# Substitutions in a minibinder against a Pleurocapsales response regulator

An arginine projects from a strand of the target, placing a positive charge in a site rich in leucine and isoleucine. The target is a Pleurocapsales response regulator containing a CheY-like receiver domain and a GGDEF domain, although the sequence used may cover only one domain.

Target sequence: MQLLKMIDGSERQCELSQIYKPLILIVDNDCDNLFFASCVIKSLGMRYLATDNGEECLRLVYELLPDLILLDIVMPKINGLEIIVTIRQTENISHIPIIAVTGLTRPEDIAKIIEGGCDDYLVKPYLIEDLEEKIHRYLKYY

Starting binder sequence: MTVEEFLEELYDEIEKKINEFIEETKGWSEGEVFFAMAILKQKIHEKYVDKHVRVTRAEFPDIEMTEEELKYEHKKSVNQFAFRMYERKLARLN

Folding the sequences together gives this model.
């Protein structure tokens, strides 16, 4: 039984009911990727916030406790991997599902992403259904 | 009391605390504000979490969530309300 769908009513009650919808944090600096992901997330009746800044990403995760993080991995820099490690080492946020988004397809690159501590990955370009499946796999109670 | 009524009470309390916080922290560094905000959110969480759990279980006695899961949902509510209110009110001041 989903607690989040039991609120009905006025404009203020509609605002309050939004708080029960899952919140997905998107970390990506490509506006086409951001737009695509946001459309999928909205079509699922979920909320999102987006950032292209690693320090802001960590602050938002800590402050908002998103239900899932969709994190674009940037090569050759490992800023995305450093973000994952930091989250996993921080007690109150270490459990939050992280799906890494990457353009990399080599097995050694994928292995490095997984060893970094993410829960799953998506290779760009991905289909609507691929993102939907991952989101549903990791979001409990919704 | 319903969960919705409780959340309205929590929302109003958080808004009151955020208004006071903004006045009290004028001129503070970003690091000082971040730390003080974390303390504020924790205090609000500790004050209201047991009531939130009780109200939720009273309204939904068959809910399949553990006490820890319900407490975590409360923490998310506090954090997200405080963040949205602070960002919105700070934007008006700048």
């Amino acid at each position: 039984m989903q607690l989040l769908k039991m609120i009905d009513g006025s404009e203020r009650q509609c605002e309050l009911s939004q708080i029960y919808k899952p919140l997905i944090l998107i970390v990506d600096n490509d506006c086409d990727n951001l737009f695509f992901a946001s459309c999928v997330i909205k079509s699922l009746g979920m909320r999102y916030l987006a950032t292209d800044n690693g320090e802001e990403c960590l602050r938002l995760v800590y402050e908002l406790l998103p239900d899932l993080i969709l994190l674009d991995i940037v090569m050759p820099k490992i800023n995305g991997l450093e973000i994952i490690v930091t989250i996993r080492q921080t007690e109150n946020i270490s459990h939050i599902p992280i799906i890494a988004v990457t353009g990399l397809t080599r097995p050694e690159d994928i292995a490095k992403i997984i060893e970094g501590g993410c829960d799953d990955y998506l290779v760009k370009p991905y289909l609507i259904e691929d993102l939907e499946e991952k989101i549903h796999r990791y979001l409990k109670y919704y | 009391m319903t969960v919705e009524e409780f959340l309205e009470e929590l929302y109003d309390e958080i808004e009151k605390k955020i208004n006071e916080f903004i006045e009290e922290t004028k001129g503070w560094s970003e690091g000082e504000v971040f730390f003080a905000m974390a303390i504020l959110k924790q205090k609000i969480h500790e004050k209201y979490v047991d009531k939130h759990v009780r109200v939720t279980r009273a309204e939904f006695p068959d809910i399949e969530m553990t006490e820890e899961e319900l407490k975590y949902e409360h923490k998310k509510s506090v954090n997200q309300f405080a963040f949205r209110m602070y960002e919105r009110k700070l934007a008006r001041l700048n």

The 94-residue binder laid helix 3 across target E63, L64 and L65 and reached that arginine, R47. Helix 1 met target R12, L16 and Y20, and helix 2 met target Y62 and E63. All structures and binding changes described here were computed, not measured. Each candidate was made from the incumbent, the best design so far, and compared with it.

## E4D+N79D

As a result of E4D+N79D, predicted affinity fell. In helix 3, N79 had hydrogen-bonded to the backbone of target E63, while E4 in helix 1 only grazed target Q13. The candidate could not be placed reliably. An aspartate might repel target E63, but neither substitution was tested alone.

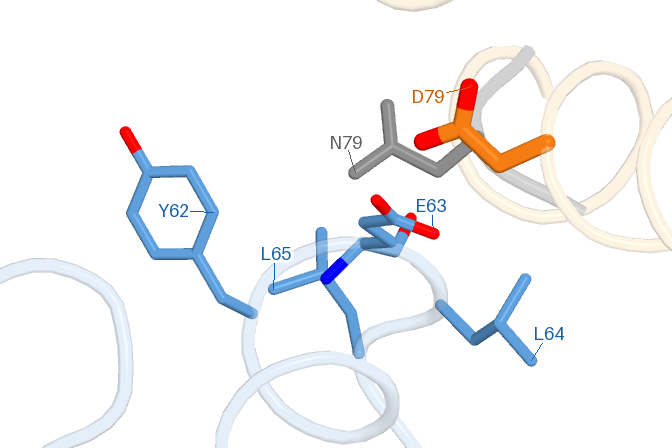
N79D beside target Y62, E63, L64 and L65, with the old side chain gray, the new one orange and target residues blue. In every panel, a dashed line is a polar contact in that particular model; some don't hold up in repeat predictions, and the text doesn't count them.

## S77V

With S77V, binding was expected to increase greatly. The helix 3 serine had scarcely reached target I19, whereas valine packed against it, probably a better match for that nonpolar side chain. Binder Q80 also gained contact with target I19, and binder Y11 with target E15. This candidate became the incumbent.

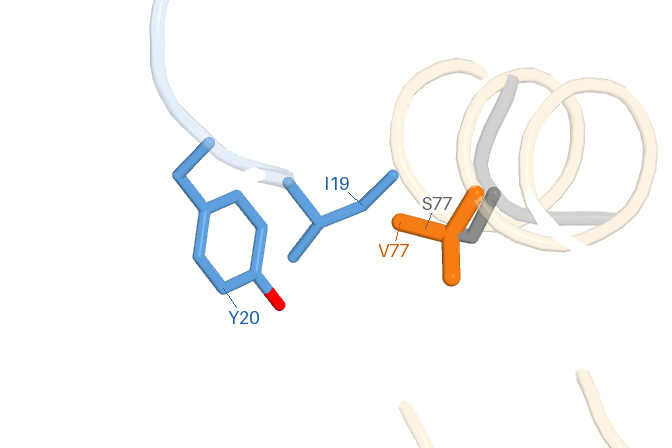
S77V beside target I19 and Y20.

## Q80V

Modelled binding strength for Q80V was far lower than for the incumbent. The helix 3 glutamine had rested on target I19 and L64 and hydrogen-bonded to target R47 and the L64 backbone. A valine side chain cannot form such bonds, which may explain why no dependable binding arrangement emerged.

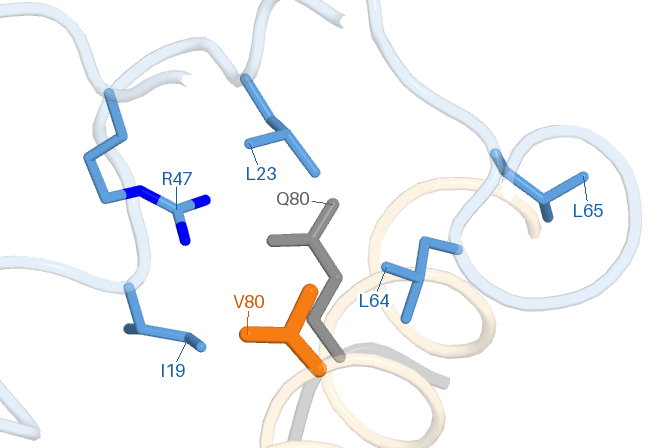
Q80V among target I19, L23, R47, L64 and L65.

## Y11F

Introducing Y11F brought a steep decline in predicted binding. The helix 1 tyrosine had lain against target R12, E15 and L16, donating a hydrogen bond to E15. Phenylalanine lacks only the hydroxyl, suggesting that this group mattered, although the new contacts were too uncertain to interpret.

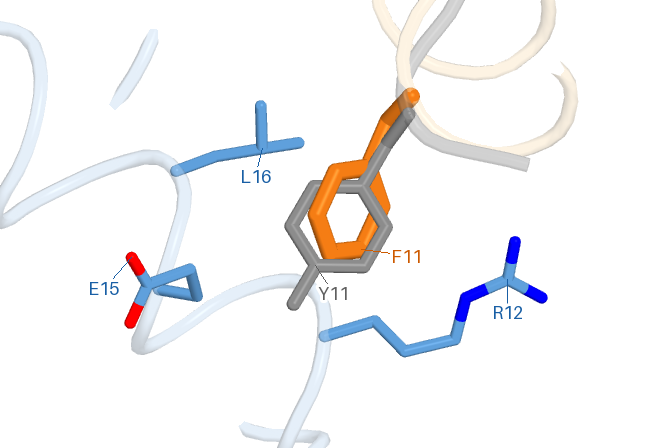
Y11F beside target R12, E15 and L16.

## Y72L+R84H

Versus the incumbent, Y72L+R84H was predicted to bind far worse. In helix 3, Y72 had packed against target L65 and H95 and hydrogen-bonded to the latter; leucine merely brushed L65. Position 84 stayed marginal to target E15. The visible loss was at position 72, but either substitution could have been responsible.

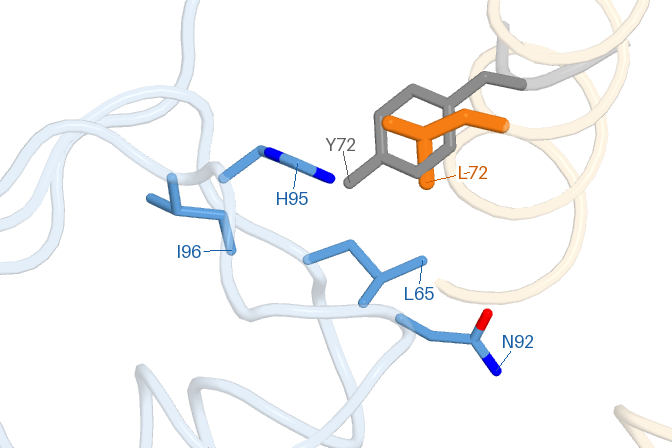
Y72L near target L65, N92, H95 and I96.

## E73Q+N79A

As a result of E73Q+N79A, both in helix 3, predicted affinity rose. E73 had sat near the negative charge of target D67, so neutral glutamine plausibly relieved repulsion despite making no lasting contact. Alanine gave up the hydrogen bond from N79 to the target E63 backbone and only skimmed the surface. Both substitutions were carried forward, their separate contributions unknown.

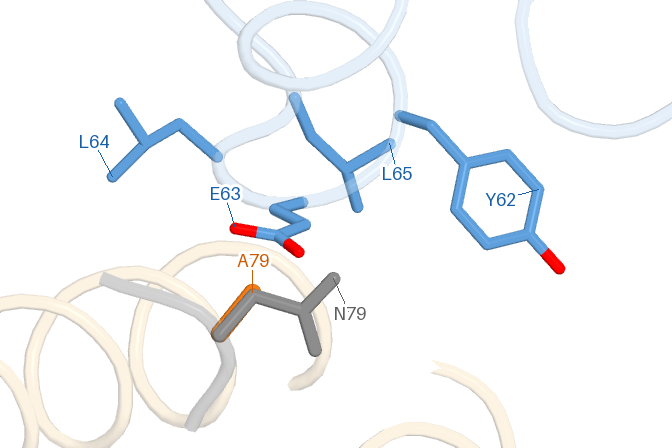
N79A beside target Y62, E63, L64 and L65.

## F83M+R92Y

With F83M+R92Y, binding was expected to decrease. Methionine kept the contacts of F83 with target E63 and L64 but lost L60. Near the end of helix 3, tyrosine replaced salt bridges to target D8 and E11 with packing against target L4 and I7. Either exchange could have been costly.

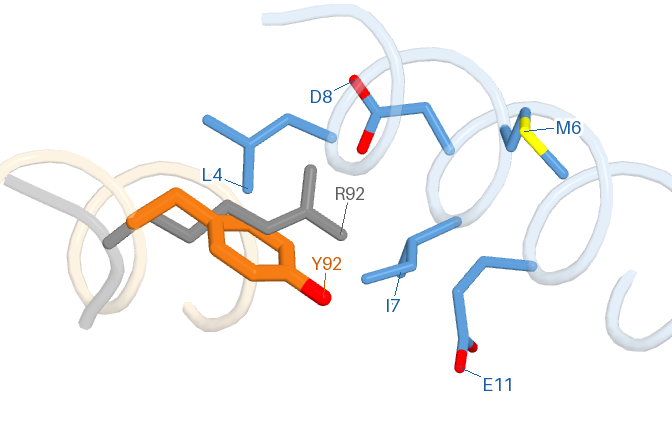
R92Y near target L4, I7, D8 and E11.

## Q80R+F83L

Computed binding strength for Q80R+F83L was far below the incumbent's. Arginine formed a salt bridge with target D67 but lost the hydrogen bond to target R47, and leucine did not reach target L60. The binder shifted, separating its Y11 from target R12 and E15, perhaps to accommodate the longer side chain at position 80.

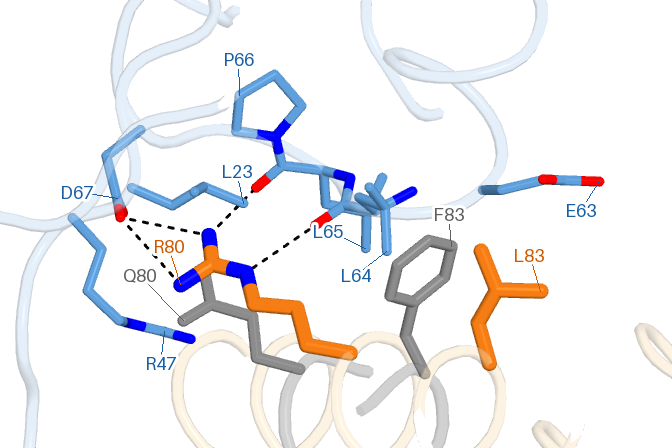
Q80R+F83L among target L23, R47, E63, L64, L65 and D67.

## Y72F+R84K

Introducing Y72F+R84K produced a large decline in predicted binding. Phenylalanine packed against target L65 and H95 but lacked the hydrogen bond to H95. Lysine, like arginine, hardly met target E15, and binder Q80 lost contact with target L23. These modest changes did not clearly explain so large an effect.

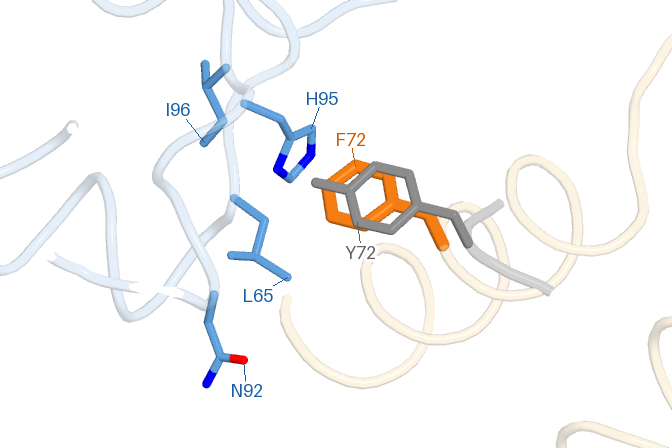
Y72F near target L65, N92, H95 and I96.

## V77I+F83L

Versus the incumbent, V77I+F83L was predicted to bind much worse, and its position on the target was uncertain. V77 had contacted target I19, and F83 had covered target L60, E63 and L64. Crowding by isoleucine and loss of the broad aromatic ring were both possible causes.

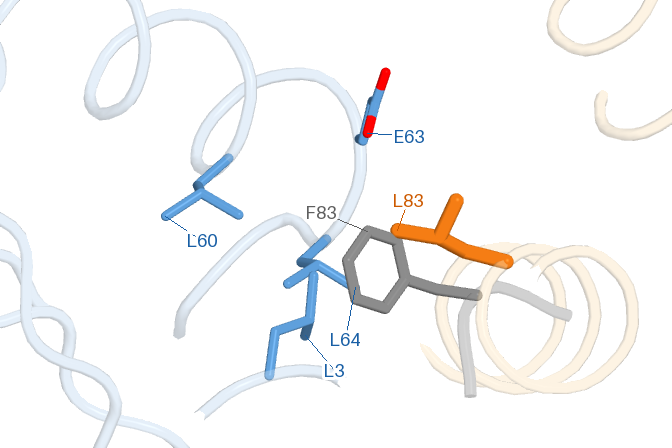
F83L near target L3, L60, E63 and L64.

## F81K+R88Y

As a result of F81K+R88Y, much predicted affinity was lost. In helix 3, F81 had rested on target E15 and I19, while R88 formed salt bridges with target E11 and E15. Neither replacement held a contact, and the binder shifted. Nonpolar packing and charge pairing disappeared together, so their importance could not be separated.

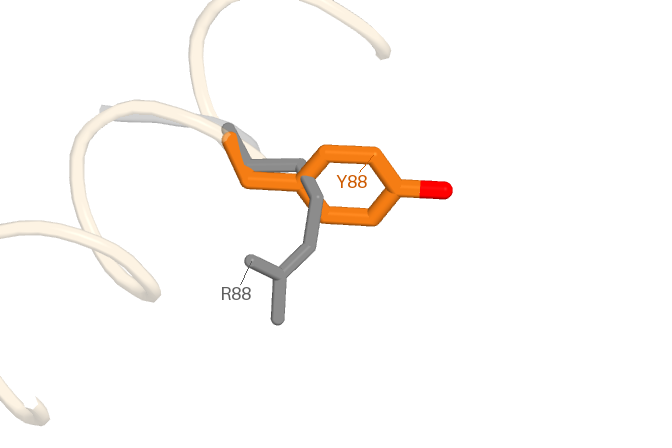
R88Y, with the old binder superimposed on the new pose and no target residue near enough to draw.

## K75L+R84P

With K75L+R84P, binding was expected to increase. Leucine retained the contact of K75 with target L65, offering it a fully nonpolar partner. Proline packed against target L64, whereas arginine had only grazed target E15 and L49. Proline usually strains a helix, so a local adjustment of helix 3 may have suited this surface.

Binder K41 also gained a salt bridge with target E63. Binder Y11 lost its hydrogen bond to target E15, and binder F83 left target L60, so neither contact appeared indispensable. The pair joined the incumbent.

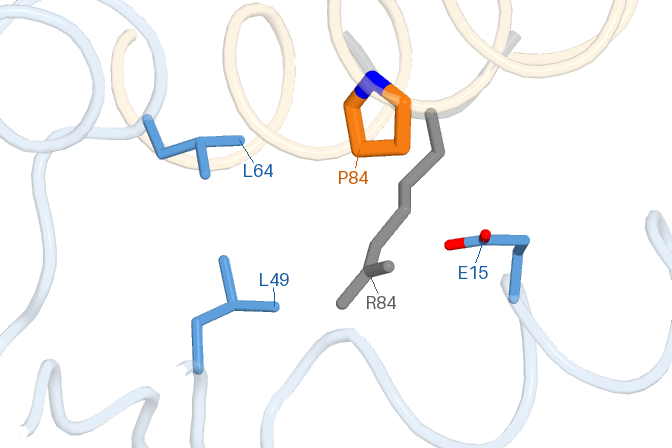
R84P near target E15, L49 and L64.

## A38Y+Y72K

Modelled binding strength for A38Y+Y72K was far lower than for the incumbent. Y72 had hydrogen-bonded to target H95 and the N92 backbone, whereas lysine scarcely reached H95. In helix 2, position 38 traded a glancing contact with target Y62 for another with target N92. Either the new charge or the added bulk might have been unfavorable.

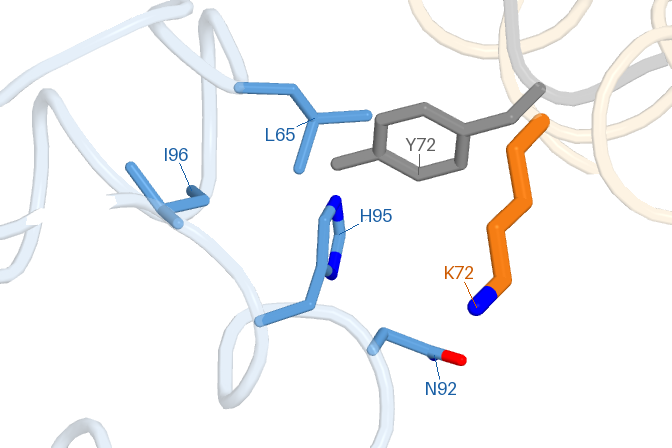
Y72K near target L65, N92, H95 and I96.

## A79K+F83L

Introducing A79K+F83L gave a sharp drop in predicted binding. Alanine had by now settled against target L64 and L65; lysine left L64 and reached target E63 and the Y62 backbone. At position 83, leucine kept target L64 but lost R59 and E63. Binder P84 also left target L64, suggesting looser packing across this patch.

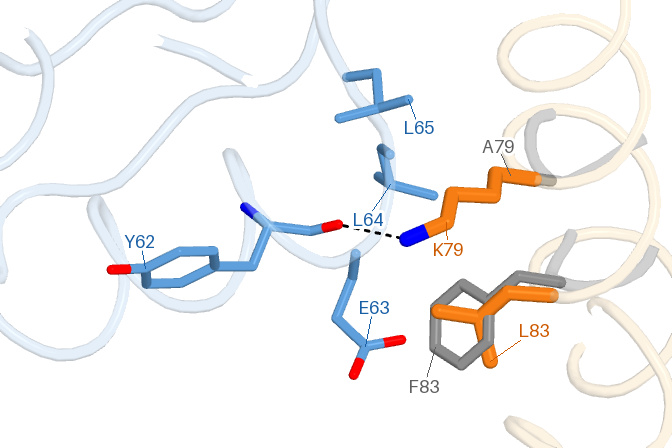
A79K+F83L beside target Y62, E63, L64 and L65, with the old binder superimposed on the new pose.

## V3D+Q80D

Versus the incumbent, V3D+Q80D was predicted to bind far worse. In helix 1, D3 stayed against target Y20 and added a hydrogen bond. D80 formed a salt bridge with target R47 but lost glutamine's bonds to the backbone of target L64 and L65. Charge pairing may have been poor compensation, although V3D could also have contributed.

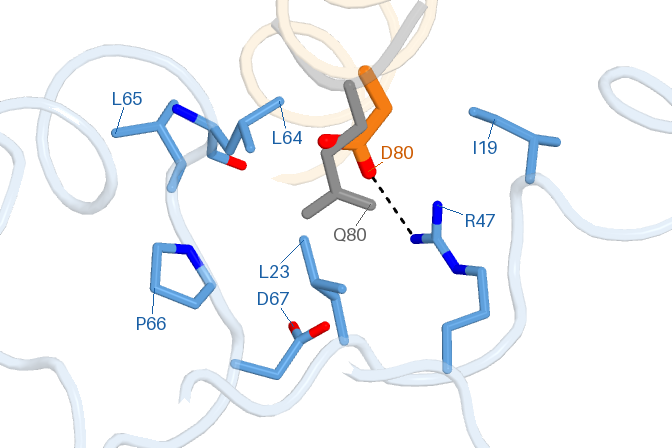
Q80D among target I19, L23, R47, L64 and L65.

## A79K

As a result of A79K alone, predicted affinity fell. Lysine again hydrogen-bonded to the target Y62 backbone and lay against target E63 and L65, abandoning alanine's contact with L64. A small side chain apparently fitted better. The decline was milder than for A79K+F83L, implying that F83L had added a cost there.

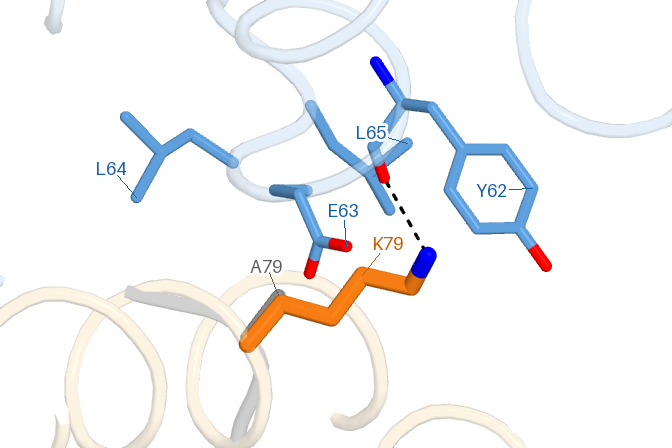
A79K beside target Y62, E63, L64 and L65.

## Y72F

With Y72F alone, binding was expected to stay about level, and the incumbent was retained. Phenylalanine lost the hydrogen bonds to target H95 and the N92 backbone, so the hydroxyl appeared dispensable here. This cast suspicion on R84K in the earlier pair, although the incumbent had since changed.

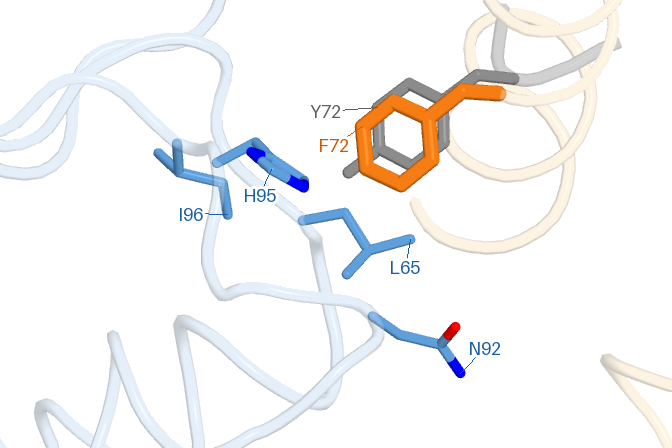
Y72F beside target L65, N92, H95 and I96.

## L7W+Q80G

Computed binding strength for L7W+Q80G was far below the incumbent's. In helix 1, L7 had rested on target Y20; tryptophan hydrogen-bonded to it and packed against target I19. Glycine surrendered glutamine's packing and hydrogen bonds, and binder V77 left target I19. The result agreed with the other losses of Q80, though L7W was never isolated.

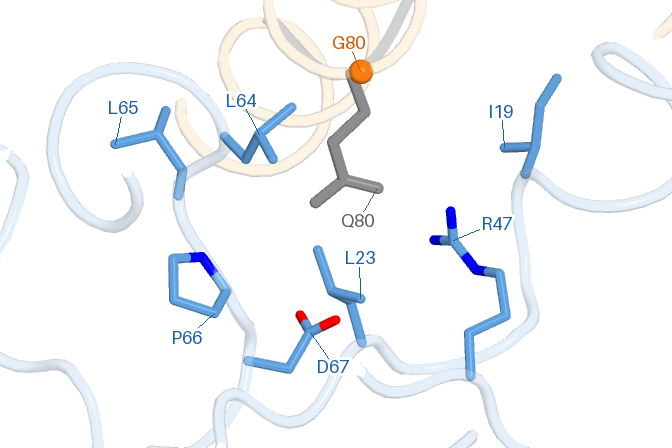
Q80G among target I19, L23, R47, L64 and L65.

## E73Q+K75L+S77V+N79A+R84P

The best design overall carried E73Q+K75L+S77V+N79A+R84P. It was predicted to bind far better than the start, with a confidently modelled interface.

Final binder sequence: MTVEEFLEELYDEIEKKINEFIEETKGWSEGEVFFAMAILKQKIHEKYVDKHVRVTRAEFPDIEMTEEELKYQHLKVVAQFAFPMYERKLARLN

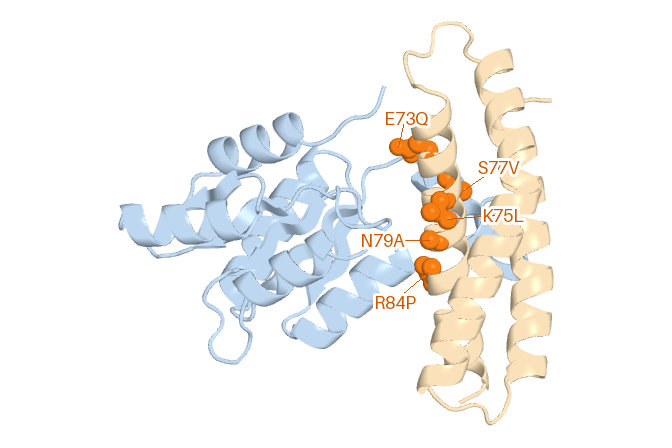
The final complex, with the target pale blue, the binder pale orange and side chains that differ from the start as orange spheres.

The predictions favored an interface carried by helix 3, with glutamine at binder position 80 hydrogen-bonding to target R47 and the backbone of target L64 and L65. Around it they favored valine at 77 against target I19, a small residue at 79 and phenylalanine at 83 over target E63 and L64. In helix 1, they preferred tyrosine to phenylalanine at 11.

Evidence from paired substitutions was less specific. It supported a neutral residue at binder position 73 near target D67, and L75 with P84 against target L65 and L64. It also supported keeping binder F81 against target I19, and arginines at 88 and 92 facing target E15 and E11.

The predictions argued against replacing Q80, placing a charge at 79 or removing the ring at 83. Position 72 tolerated phenylalanine in the final background, while its nonaromatic replacements appeared only in poorly ranked pairs. Even new salt bridges did not rescue candidates that had lost the glutamine at 80.